Reading a minibinder's interface through its substitutions

The target is a DUF2241 domain-containing protein, or possibly one domain of it: MSSDTSPSECSLEELISTMQPTLQGPAMVFVTLPPGTQCPAYVQPIMTFREVEGQTLILTAAEAQEAGLPSTYVCRMITLNVHASLEAIGFLAAITARLAKAKLSVNPVSAYYHDHLFVPQDRAQEALNILREMAATAQQSLTSSSMA

The starting design is a 93-residue minibinder: GLNVPEEFLQELEREFSKYLSPKGRERVRELLRRIRELLAESRRSSGAEQERVEQEIYGAMLKLFRYVDENSKEARPLVGRKVQEFRGIIFYN

Folding the sequences together gives this model.
Amino acid sequence: MSSDTSPSECSLEELISTMQPTLQGPAMVFVTLPPGTQCPAYVQPIMTFREVEGQTLILTAAEAQEAGLPSTYVCRMITLNVHASLEAIGFLAAITARLAKAKLSVNPVSAYYHDHLFVPQDRAQEALNILREMAATAQQSLTSSSMA
Amino acid sequence: GLNVPEEFLQELEREFSKYLSPKGRERVRELLRRIRELLAESRRSSGAEQERVEQEIYGAMLKLFRYVDENSKEARPLVGRKVQEFRGIIFYN
């Protein structure tokens, strides 16, 4: 492998090396509601995305159950805690490719402050371990290079 | 483990009571008592059992919020804000 790296490769490994993946919150689910439908006050989606067909919501499984909302994709949220800009190139691609290699489903959300991953509940700890391994490996690689 | 501060529960009781009848206040106290019992059980638990108890805490909290939502239209903005605060607790614990 060449010692010369493009700015995006250097930026990519650095982003991966600095991420601090954290499994956060309870079980979550995806729900869709018709356009213009409002949730009751005790249901506060963590994410809302408006589509022509309706609103996509991510909320706790407890909220969906209590409100009687049909739901799918029981999952957990992992927050990556990395200083990536919305202009970052290749970061989520590397993450999702690695999870795909492990045959893990993932639904990423690139929010203003952080990237979040929604992964199947029963494999959330495995996903977290993979991400931590990725960060540790990248960190070791960068530390070795800078000391040389 | 899930840590819901006692101060938060006391705040819920104090603030929601402003919008409820004496019967509604009694129901809120009952729901909070159950939540406190589950929190204590959670602190004595670990692994899969602790996760099961934490799911019960989430459910019990939602029942409390739903009760207030359904029994006072005027409290609904407050319910929404308290759900958001609870969200912060459960996502950053």
């Amino acid at each position: 492998m060449s010692s010369d790296t493009s700015p995006s490769e250097c930026s990519l490994e650095e982003l991966i090396s600095t991420m601090q993946p954290t499994l956060q919150g309870p079980a979550m689910v995806f729900v869709t509601l018709p356009p213009g439908t409002q949730c009751p006050a005790y249901v506060q989606p963590i994410m809302t995305f408006r589509e022509v067909e309706g609103q996509t919501l991510i909320l706790t499984a407890a909220e969906a159950q209590e409100a009687g909302l049909p739901s799918t994709y029981v999952c957990r949220m992992i927050t990556l805690n990395v200083h990536a800009s919305l202009e970052a190139i290749g970061f989520l691609a590397a993450i999702t490719a690695r999870l795909a290699k492990a045959k893990l489903s993932v639904n990423p959300v690139s929010a203003y402050y952080h990237d979040h991953l929604f992964v199947p509940q029963d494999r959330a700890q495995e996903a977290l371990n993979i991400l931590r391994e990725m960060a540790a490996t990248a960190q070791q690689s960068l530390t070795s290079s800078s000391m040389a | 483990g899930l840590n819901v501060p006692e101060e938060f529960l006391q705040e819920l009781e104090r603030e929601f009571s402003k919008y409820l009848s004496p019967k509604g206040r009694e129901r809120v106290r009952e729901l909070l008592r159950r939540i406190r019992e589950l929190l204590a059980e959670s602190r004595r638990s670990s692994g899969a059992e602790q996760e099961r108890v934490e799911q019960e805490i989430y459910g019990a909290m939602l029942k409390l919020f739903r009760y207030v939502d359904e029994n006072s239209k005027e409290a609904r903005p407050l319910v929404g804000r308290k759900v958001q605060e609870f969200r912060g607790i459960i996502f950053y614990n």

The binder meets the target with its third and fourth helices. Helix 3 lies against a target helix carrying Ala62, Glu63 and Glu66. Helix 4 runs along the target loop containing Ala41, Tyr42 and Gln44, and ends near a second loop around Pro26. There the binder's Phe91 nestles against a largely hydrophobic patch that includes the target's Met28, Ile46 and Met77.

Every structure here, and every gain or loss in binding, is a computed prediction that no experiment has checked. Each mutant is made from the working design, the best so far, and compared with it. Substitutions always refer to the binder.

What does Arg87Val do? In helix 4, Arg87 rests on the target's Gln44 and hydrogen-bonds to its backbone.

Result: The mutant scores far below the starting design. Val87 makes no lasting contact with the target, probably because it is too short to reach the loop and has no side-chain hydrogen-bond donor.

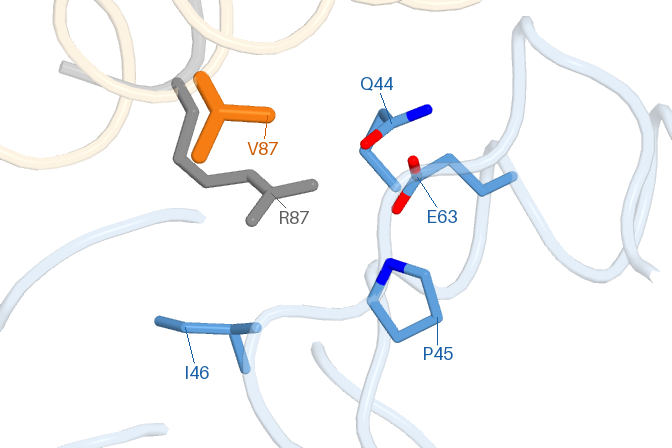
Arg87Val near target Gln44, Pro45 and Ile46, with the old side chain gray, the new one orange and target residues blue. Throughout, dashed lines are the polar contacts of just the one model drawn; the text follows the consensus of the predictions, so the two can differ.

How does Val79Arg fare? Val79, also in helix 4, sits against the target's Ala41 and Tyr42.

Result: It falls far below the starting design. Arg79 only grazes Ala41, and the binder's Val83 loses Tyr42. New polar contacts from the binder's Glu51 and Gln55 do not compensate. A long, charged side chain seems a poor replacement for compact hydrophobic packing here.

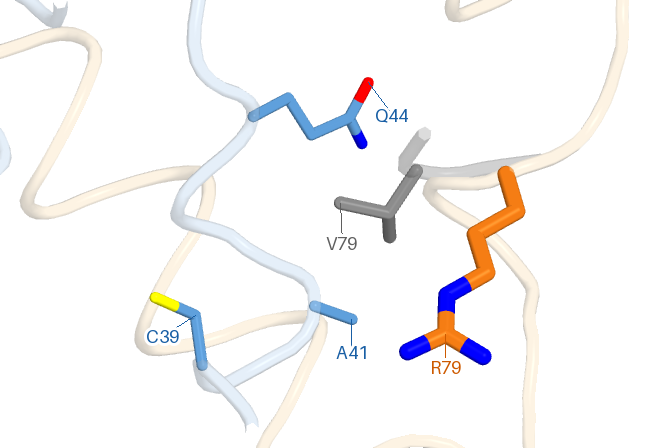
Val79Arg near target Cys39, Ala41 and Gln44, with the old binder laid onto the new pose.

What happens with Arg76Ala? The binder's Arg76, early in helix 4, leans on the target's Ala41.

Result: This one scores far above the starting design and becomes the working design. Ala76 hardly reaches Ala41, but in helix 3 Glu51 gains a salt bridge to the target's own Arg76, and Gln55 hydrogen-bonds to the backbone of target Gly25 and Ala27. Removing a bulky side chain may let the binder settle more comfortably. The same bonds appeared with Val79Arg, however, so they do not guarantee a gain.

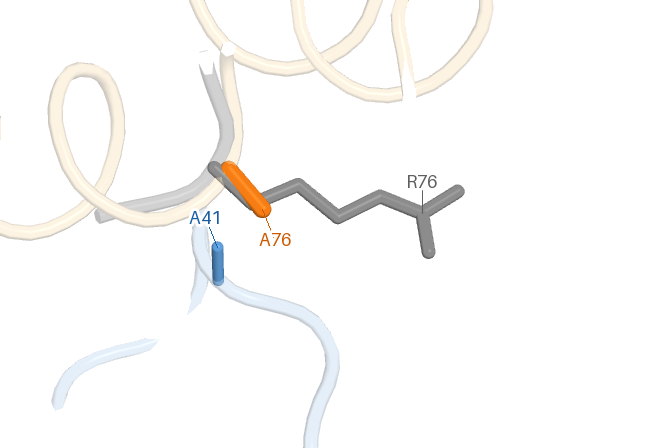
Arg76Ala beside target Ala41.

What about Arg87Ile? In the working design, Arg87 hydrogen-bonds to the backbone of the target's Pro45.

Result: The mutant scores below the working design. Ile87 touches Gln44 but, like valine, cannot replace the hydrogen bond. The polar contacts of binder Glu51 and Gln55 disappear too, suggesting that Arg87 helps position the whole binder.

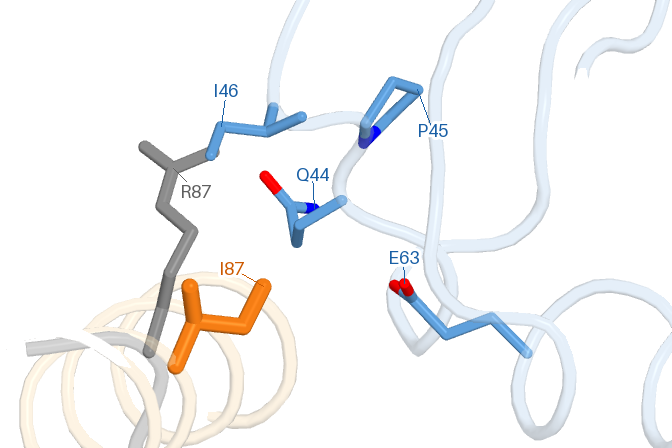
Arg87Ile near target Gln44, Pro45 and Ile46.

Where does Leu62Arg land? Leu62, in helix 3, lies against the target's Tyr42, Ala62, Glu63 and Glu66.

Result: It lands below the working design. Arg62 keeps those neighbors, adding a salt bridge to Glu63 and a hydrogen bond to the Tyr42 backbone. The contacts do not explain the drop, though squeezing in a large, charged group may cost more than its bonds return.

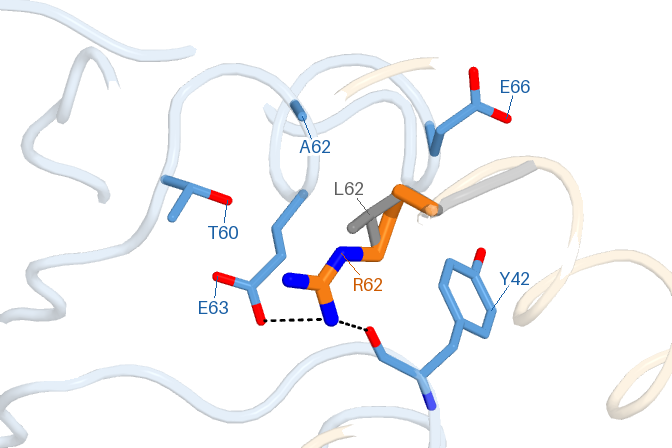
Leu62Arg among target Tyr42, Ala62, Glu63 and Glu66.

What comes of Val83Leu? Val83 rests on the target's Tyr42 and Gln44 from the middle of helix 4.

Result: The two designs score about level, so valine stays. Leu83 also reaches target Val43, while the binder's Gln84 loses its hold on Gln44. There appears to be room for a slightly larger hydrophobic residue, with no net benefit.

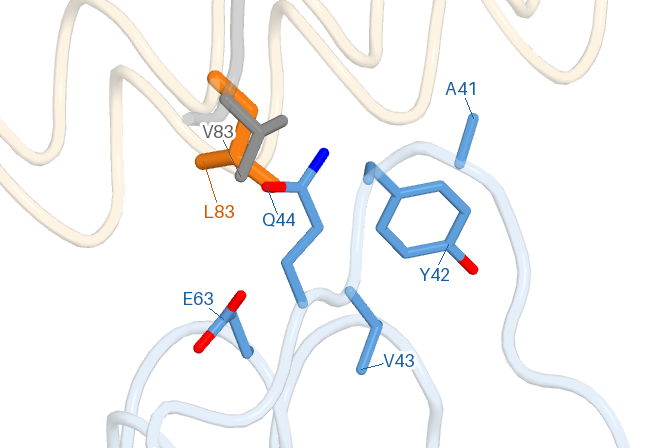
Val83Leu beside target Tyr42, Val43 and Gln44.

How does Gly59Ile + Val83Tyr + Arg87Phe compare? Gly59 in helix 3 only brushes the target's Ala62 and Glu66, Val83 sits on Tyr42 and Gln44, and Arg87 bonds to the Pro45 backbone.

Result: The combination scores far below the working design. Tyr83 adds a hydrogen bond to target Glu63, but Ile59 and Phe87 make only glancing contact, and the polar bonds of binder Glu51 and Gln55 are lost. Losing Arg87 plausibly contributes, as before, although the added bulk may matter too.

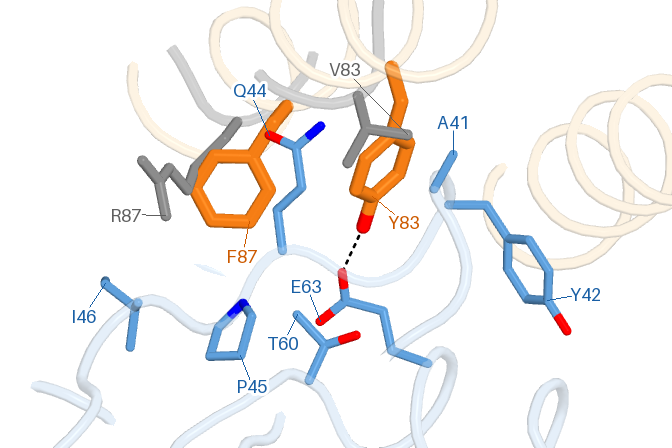
Val83Tyr and Arg87Phe near target Tyr42, Gln44, Pro45 and Glu63.

What is the effect of Ile90Thr? Near the end of helix 4, Ile90 touches the target's Pro26.

Result: The score is essentially unchanged, and isoleucine is kept. Thr90 still meets Pro26, so a smaller, more polar branched residue seems sufficient.

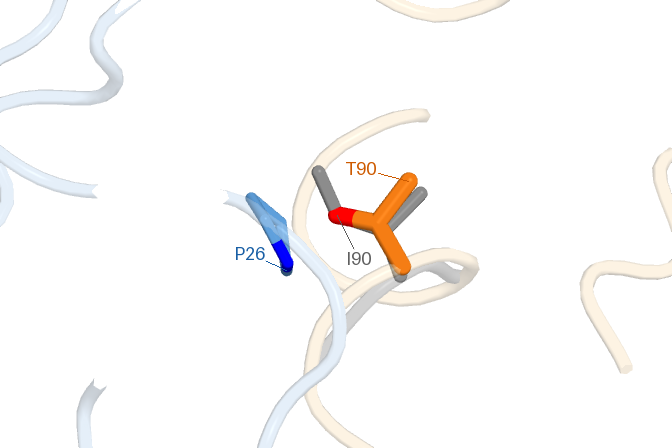
Ile90Thr beside target Pro26.

What does Lys63Pro do? Lys63, in helix 3, forms a salt bridge with the target's Glu66.

Result: It scores on a par with the working design and is not adopted. Pro63 touches Glu66 without any charge pairing, which suggests that this salt bridge adds little. Proline usually strains a helix, so its tolerance here deserves caution.

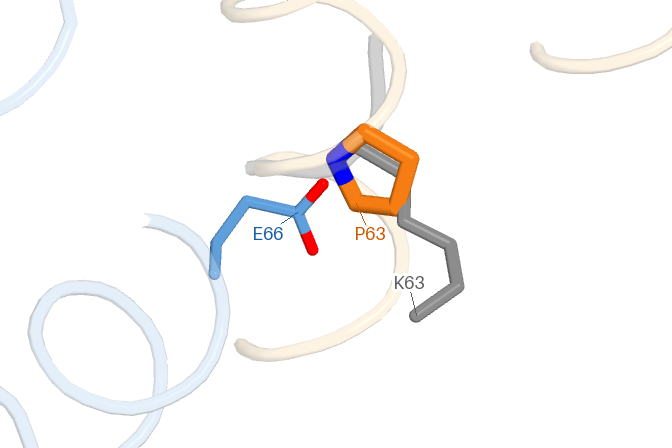
Lys63Pro beside target Glu66.

What happens with Leu62Ala + Gly80Ala + Gly88Ala? Leu62 contacts the target's Tyr42, Ala62, Glu63 and Glu66. In helix 4, Gly80 skims Ala41 and Gln44, while Gly88 has no regular partner.

Result: The mutant scores above the working design and replaces it, carrying all three alanines forward. The binder's Ala62 keeps only target Ala62 and Glu66, and the other two gain no contacts. Alanine favors helices more than glycine does, so helix 4 may be steadier, and a smaller residue 62 may fit more easily. No single substitution can take the credit.

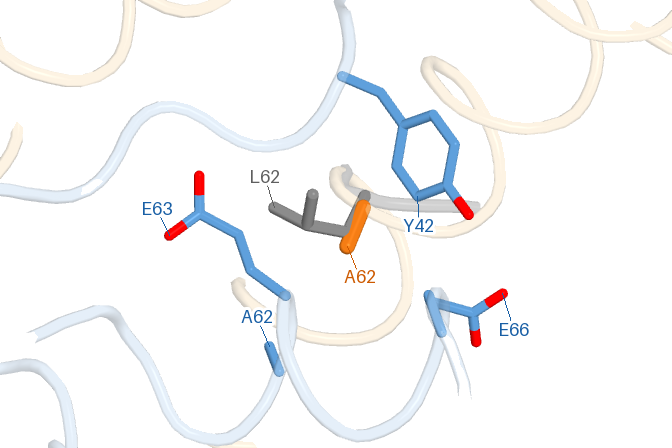
Leu62Ala among target Tyr42, Ala62, Glu63 and Glu66.

How does Glu51Arg + Tyr58Arg + Ile90Leu fare? Glu51 pairs with the target's Arg76, Tyr58 in helix 3 covers Gly25 and Pro26, and Ile90 also touches Pro26.

Result: Its score is far below the working design's. Arg58 and Leu90 still meet Pro26, but Arg51 has no partner and the binder's Gln55 loses its backbone bonds. Placing a positive charge opposite the target's Arg76 is a likely cause, though removing the aromatic ring could also contribute.

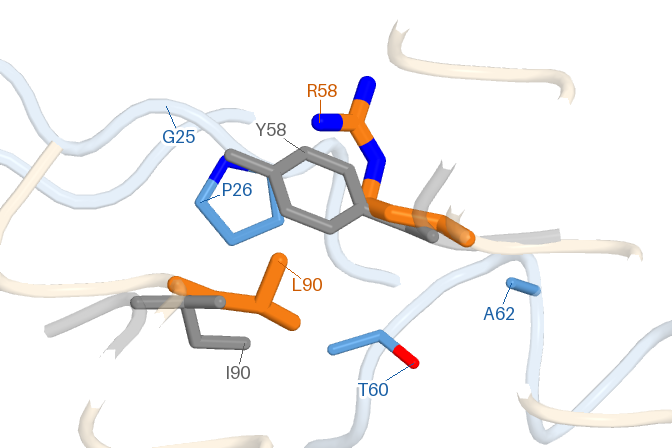
Tyr58Arg and Ile90Leu near target Gly25 and Pro26.

What about Gln55Ile? Gln55 lies on the target's Pro26 and hydrogen-bonds to the backbone of Gly25 and Ala27 on either side.

Result: This substitution scores below the working design. Ile55 loses contact with the target, and the binder's Glu51 salt bridge goes as well. Glutamine's amide can both donate and accept hydrogen bonds, which probably suits an exposed loop backbone as no hydrocarbon can.

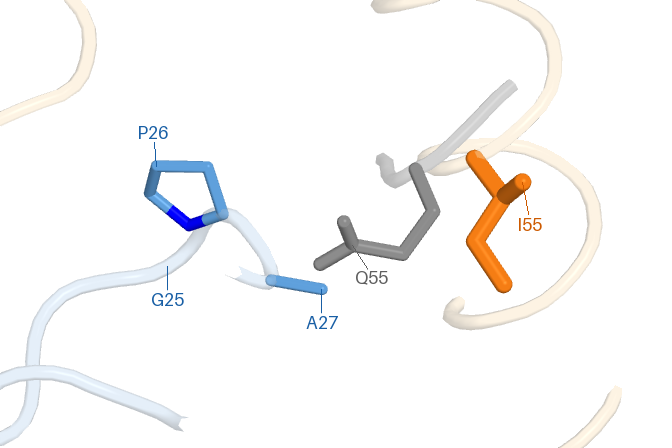
Gln55Ile near target Gly25, Pro26 and Ala27.

Where does Glu51Gln + Arg87Leu + Phe91Trp land? Glu51 pairs with the target's Arg76, and Arg87 now bonds to the Gln44 backbone. Phe91 sits among Gln24, Pro26, Met28, Ile46 and Met77.

Result: It scores far below the working design, and the binder shifts on the target. Gln51 ends up at target Arg98, Leu87 at Ala93 and Trp91 at Thr96. Altering several anchors together probably undoes the original pose, so this says little about tryptophan alone.

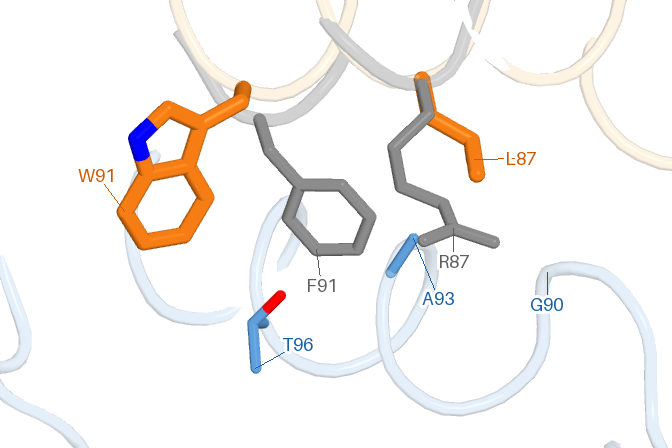
Phe91Trp and Arg87Leu near target Gly90, Ala93 and Thr96, with the old binder laid onto the new pose.

What comes of Ala62Met + Lys63Arg + Ile90His? The binder's Ala62 touches the target's Ala62 and Glu66, Lys63 now simply rests on Glu66, and Ile90 meets Pro26.

Result: The trio comes in below the working design. Met62 adds contact with target Glu63, Arg63 forms a salt bridge with Glu66, and His90 stays on Pro26. These contacts offer no clear explanation. Crowding at position 62 would agree with Leu62Arg, but it is not isolated here.

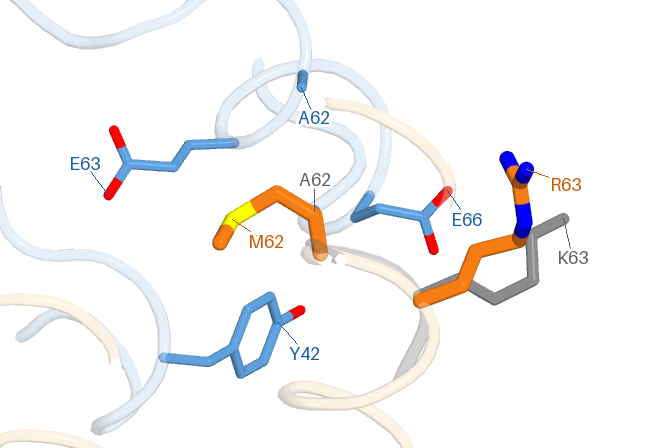
Ala62Met and Lys63Arg near target Ala62, Glu63 and Glu66.

What does Glu74Ala do? Glu74, near the start of helix 4, has no persistent contact with the target.

Result: The score holds about steady, and the working design stands. Ala74 is also out of contact, which likely explains the tolerance. The binder's Tyr92 picks up target Thr79 and His116 without evident benefit.

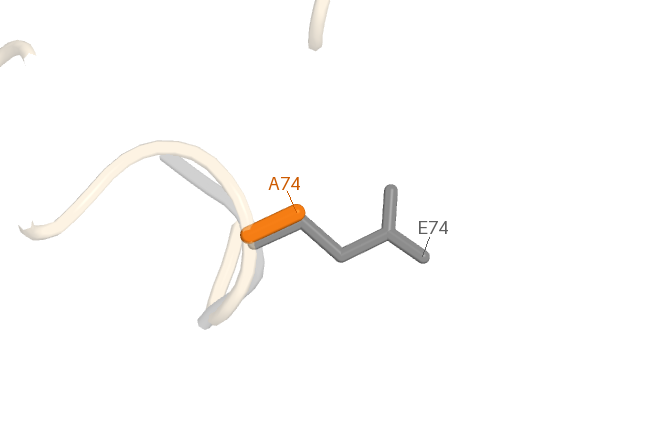
Glu74Ala, with no target residue close enough to draw.

How does Arg66Tyr + Ala80Thr + Ile90Thr compare? Arg66, in helix 3, lies on the target's Tyr42 and grips Glu66 through a salt bridge and a backbone hydrogen bond. Ala80 skims Ala41 and Gln44, and Ile90 touches Pro26.

Result: The working design scores above this mutant. Tyr66 keeps the packing but loses both polar bonds, Thr80 bonds to Gln44 through its backbone, and Thr90 only brushes the Pro26 loop. Since Ile90Thr was neutral earlier, suspicion falls on the lost arginine or on Thr80, a poorer helix former than alanine.

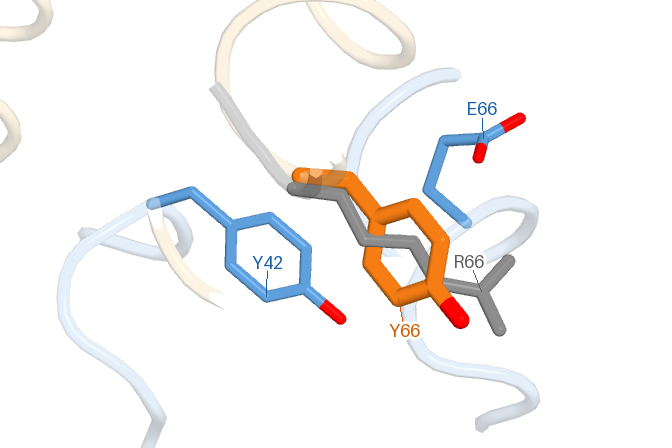
Arg66Tyr beside target Tyr42 and Glu66.

What happens with Phe65Ala? Phe65, in helix 3, makes only slight contact with the target's Tyr42.

Result: It scores about even with the working design, which keeps its phenylalanine. Ala65 now rests on Tyr42, and binder Arg87 reaches target Ile46. The ring seems dispensable for predicted binding, though it may still support the binder's fold.

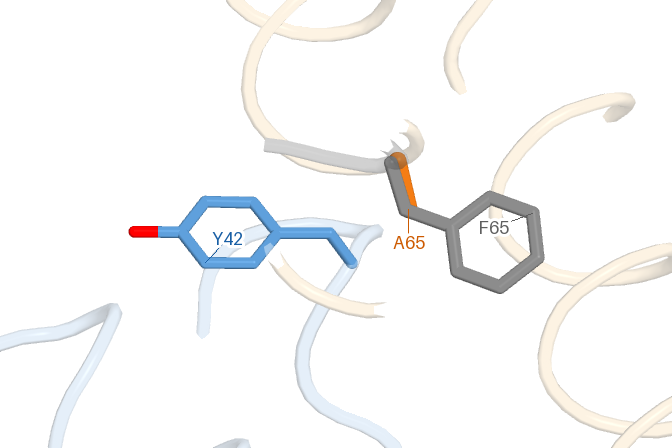
Phe65Ala beside target Tyr42.

What is the effect of Glu51Asp? Glu51 forms the salt bridge to the target's Arg76.

Result: Neither design scores clearly above the other, so glutamate stays. Asp51 preserves the salt bridge, suggesting that either acidic side chain is long enough.

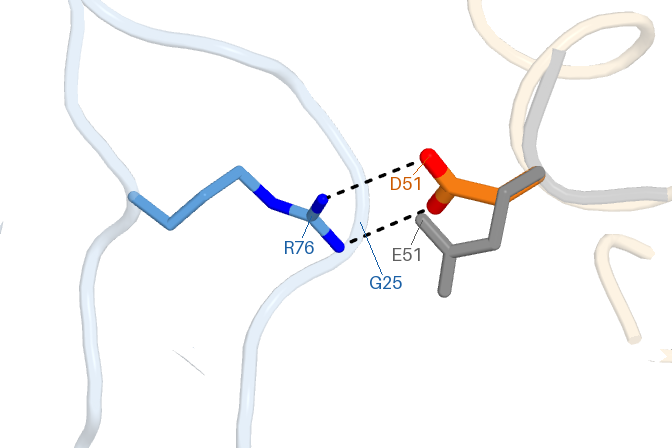
Glu51Asp near target Gly25 and Arg76.

The best design overall carries Leu62Ala + Arg76Ala + Gly80Ala + Gly88Ala. It scores far above the start, and its interface is predicted with confidence.

Its sequence is: GLNVPEEFLQELEREFSKYLSPKGRERVRELLRRIRELLAESRRSSGAEQERVEQEIYGAMAKLFRYVDENSKEAAPLVARKVQEFRAIIFYN

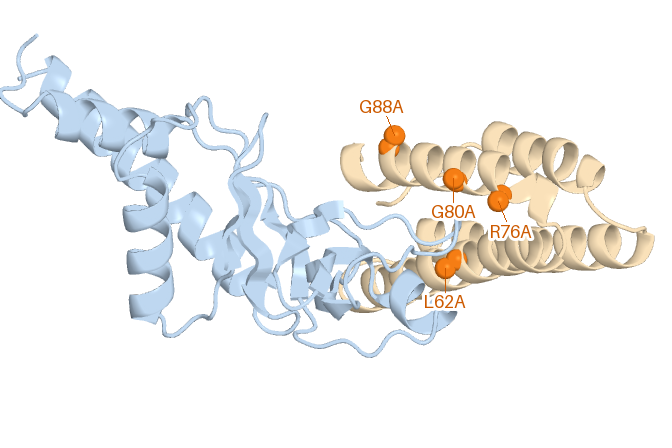
The final complex, with the target pale blue, the binder pale orange and the side chains that differ from the start as orange spheres.

For this target, the predictions favor a binder that hydrogen-bonds to exposed loop backbone, with Arg87 at the target's Gln44 and Pro45, and Gln55 at its Gly25 and Ala27. They also favor compact hydrophobic residues against the target's Tyr42, with valine at 79 and valine or leucine at 83.

An acid at binder position 51 complements the target's Arg76, and the binder's Arg66 complements target Glu66. Tyr58 covers Pro26, and Phe91 occupies the hydrophobic patch. All four look worth keeping, though their roles were disrupted only in combinations. Alanine is favored at binder position 76 and, as a group, at 62, 80 and 88, while 63, 65, 74 and 90 each tolerate the single substitution tried.

The predictions argue against hydrophobic replacements at 55 or 87, and against arginine at 62, 76 or 79. Extra contacts alone are a poor guide, since here the modelled gains come with alanines that touch the target very little.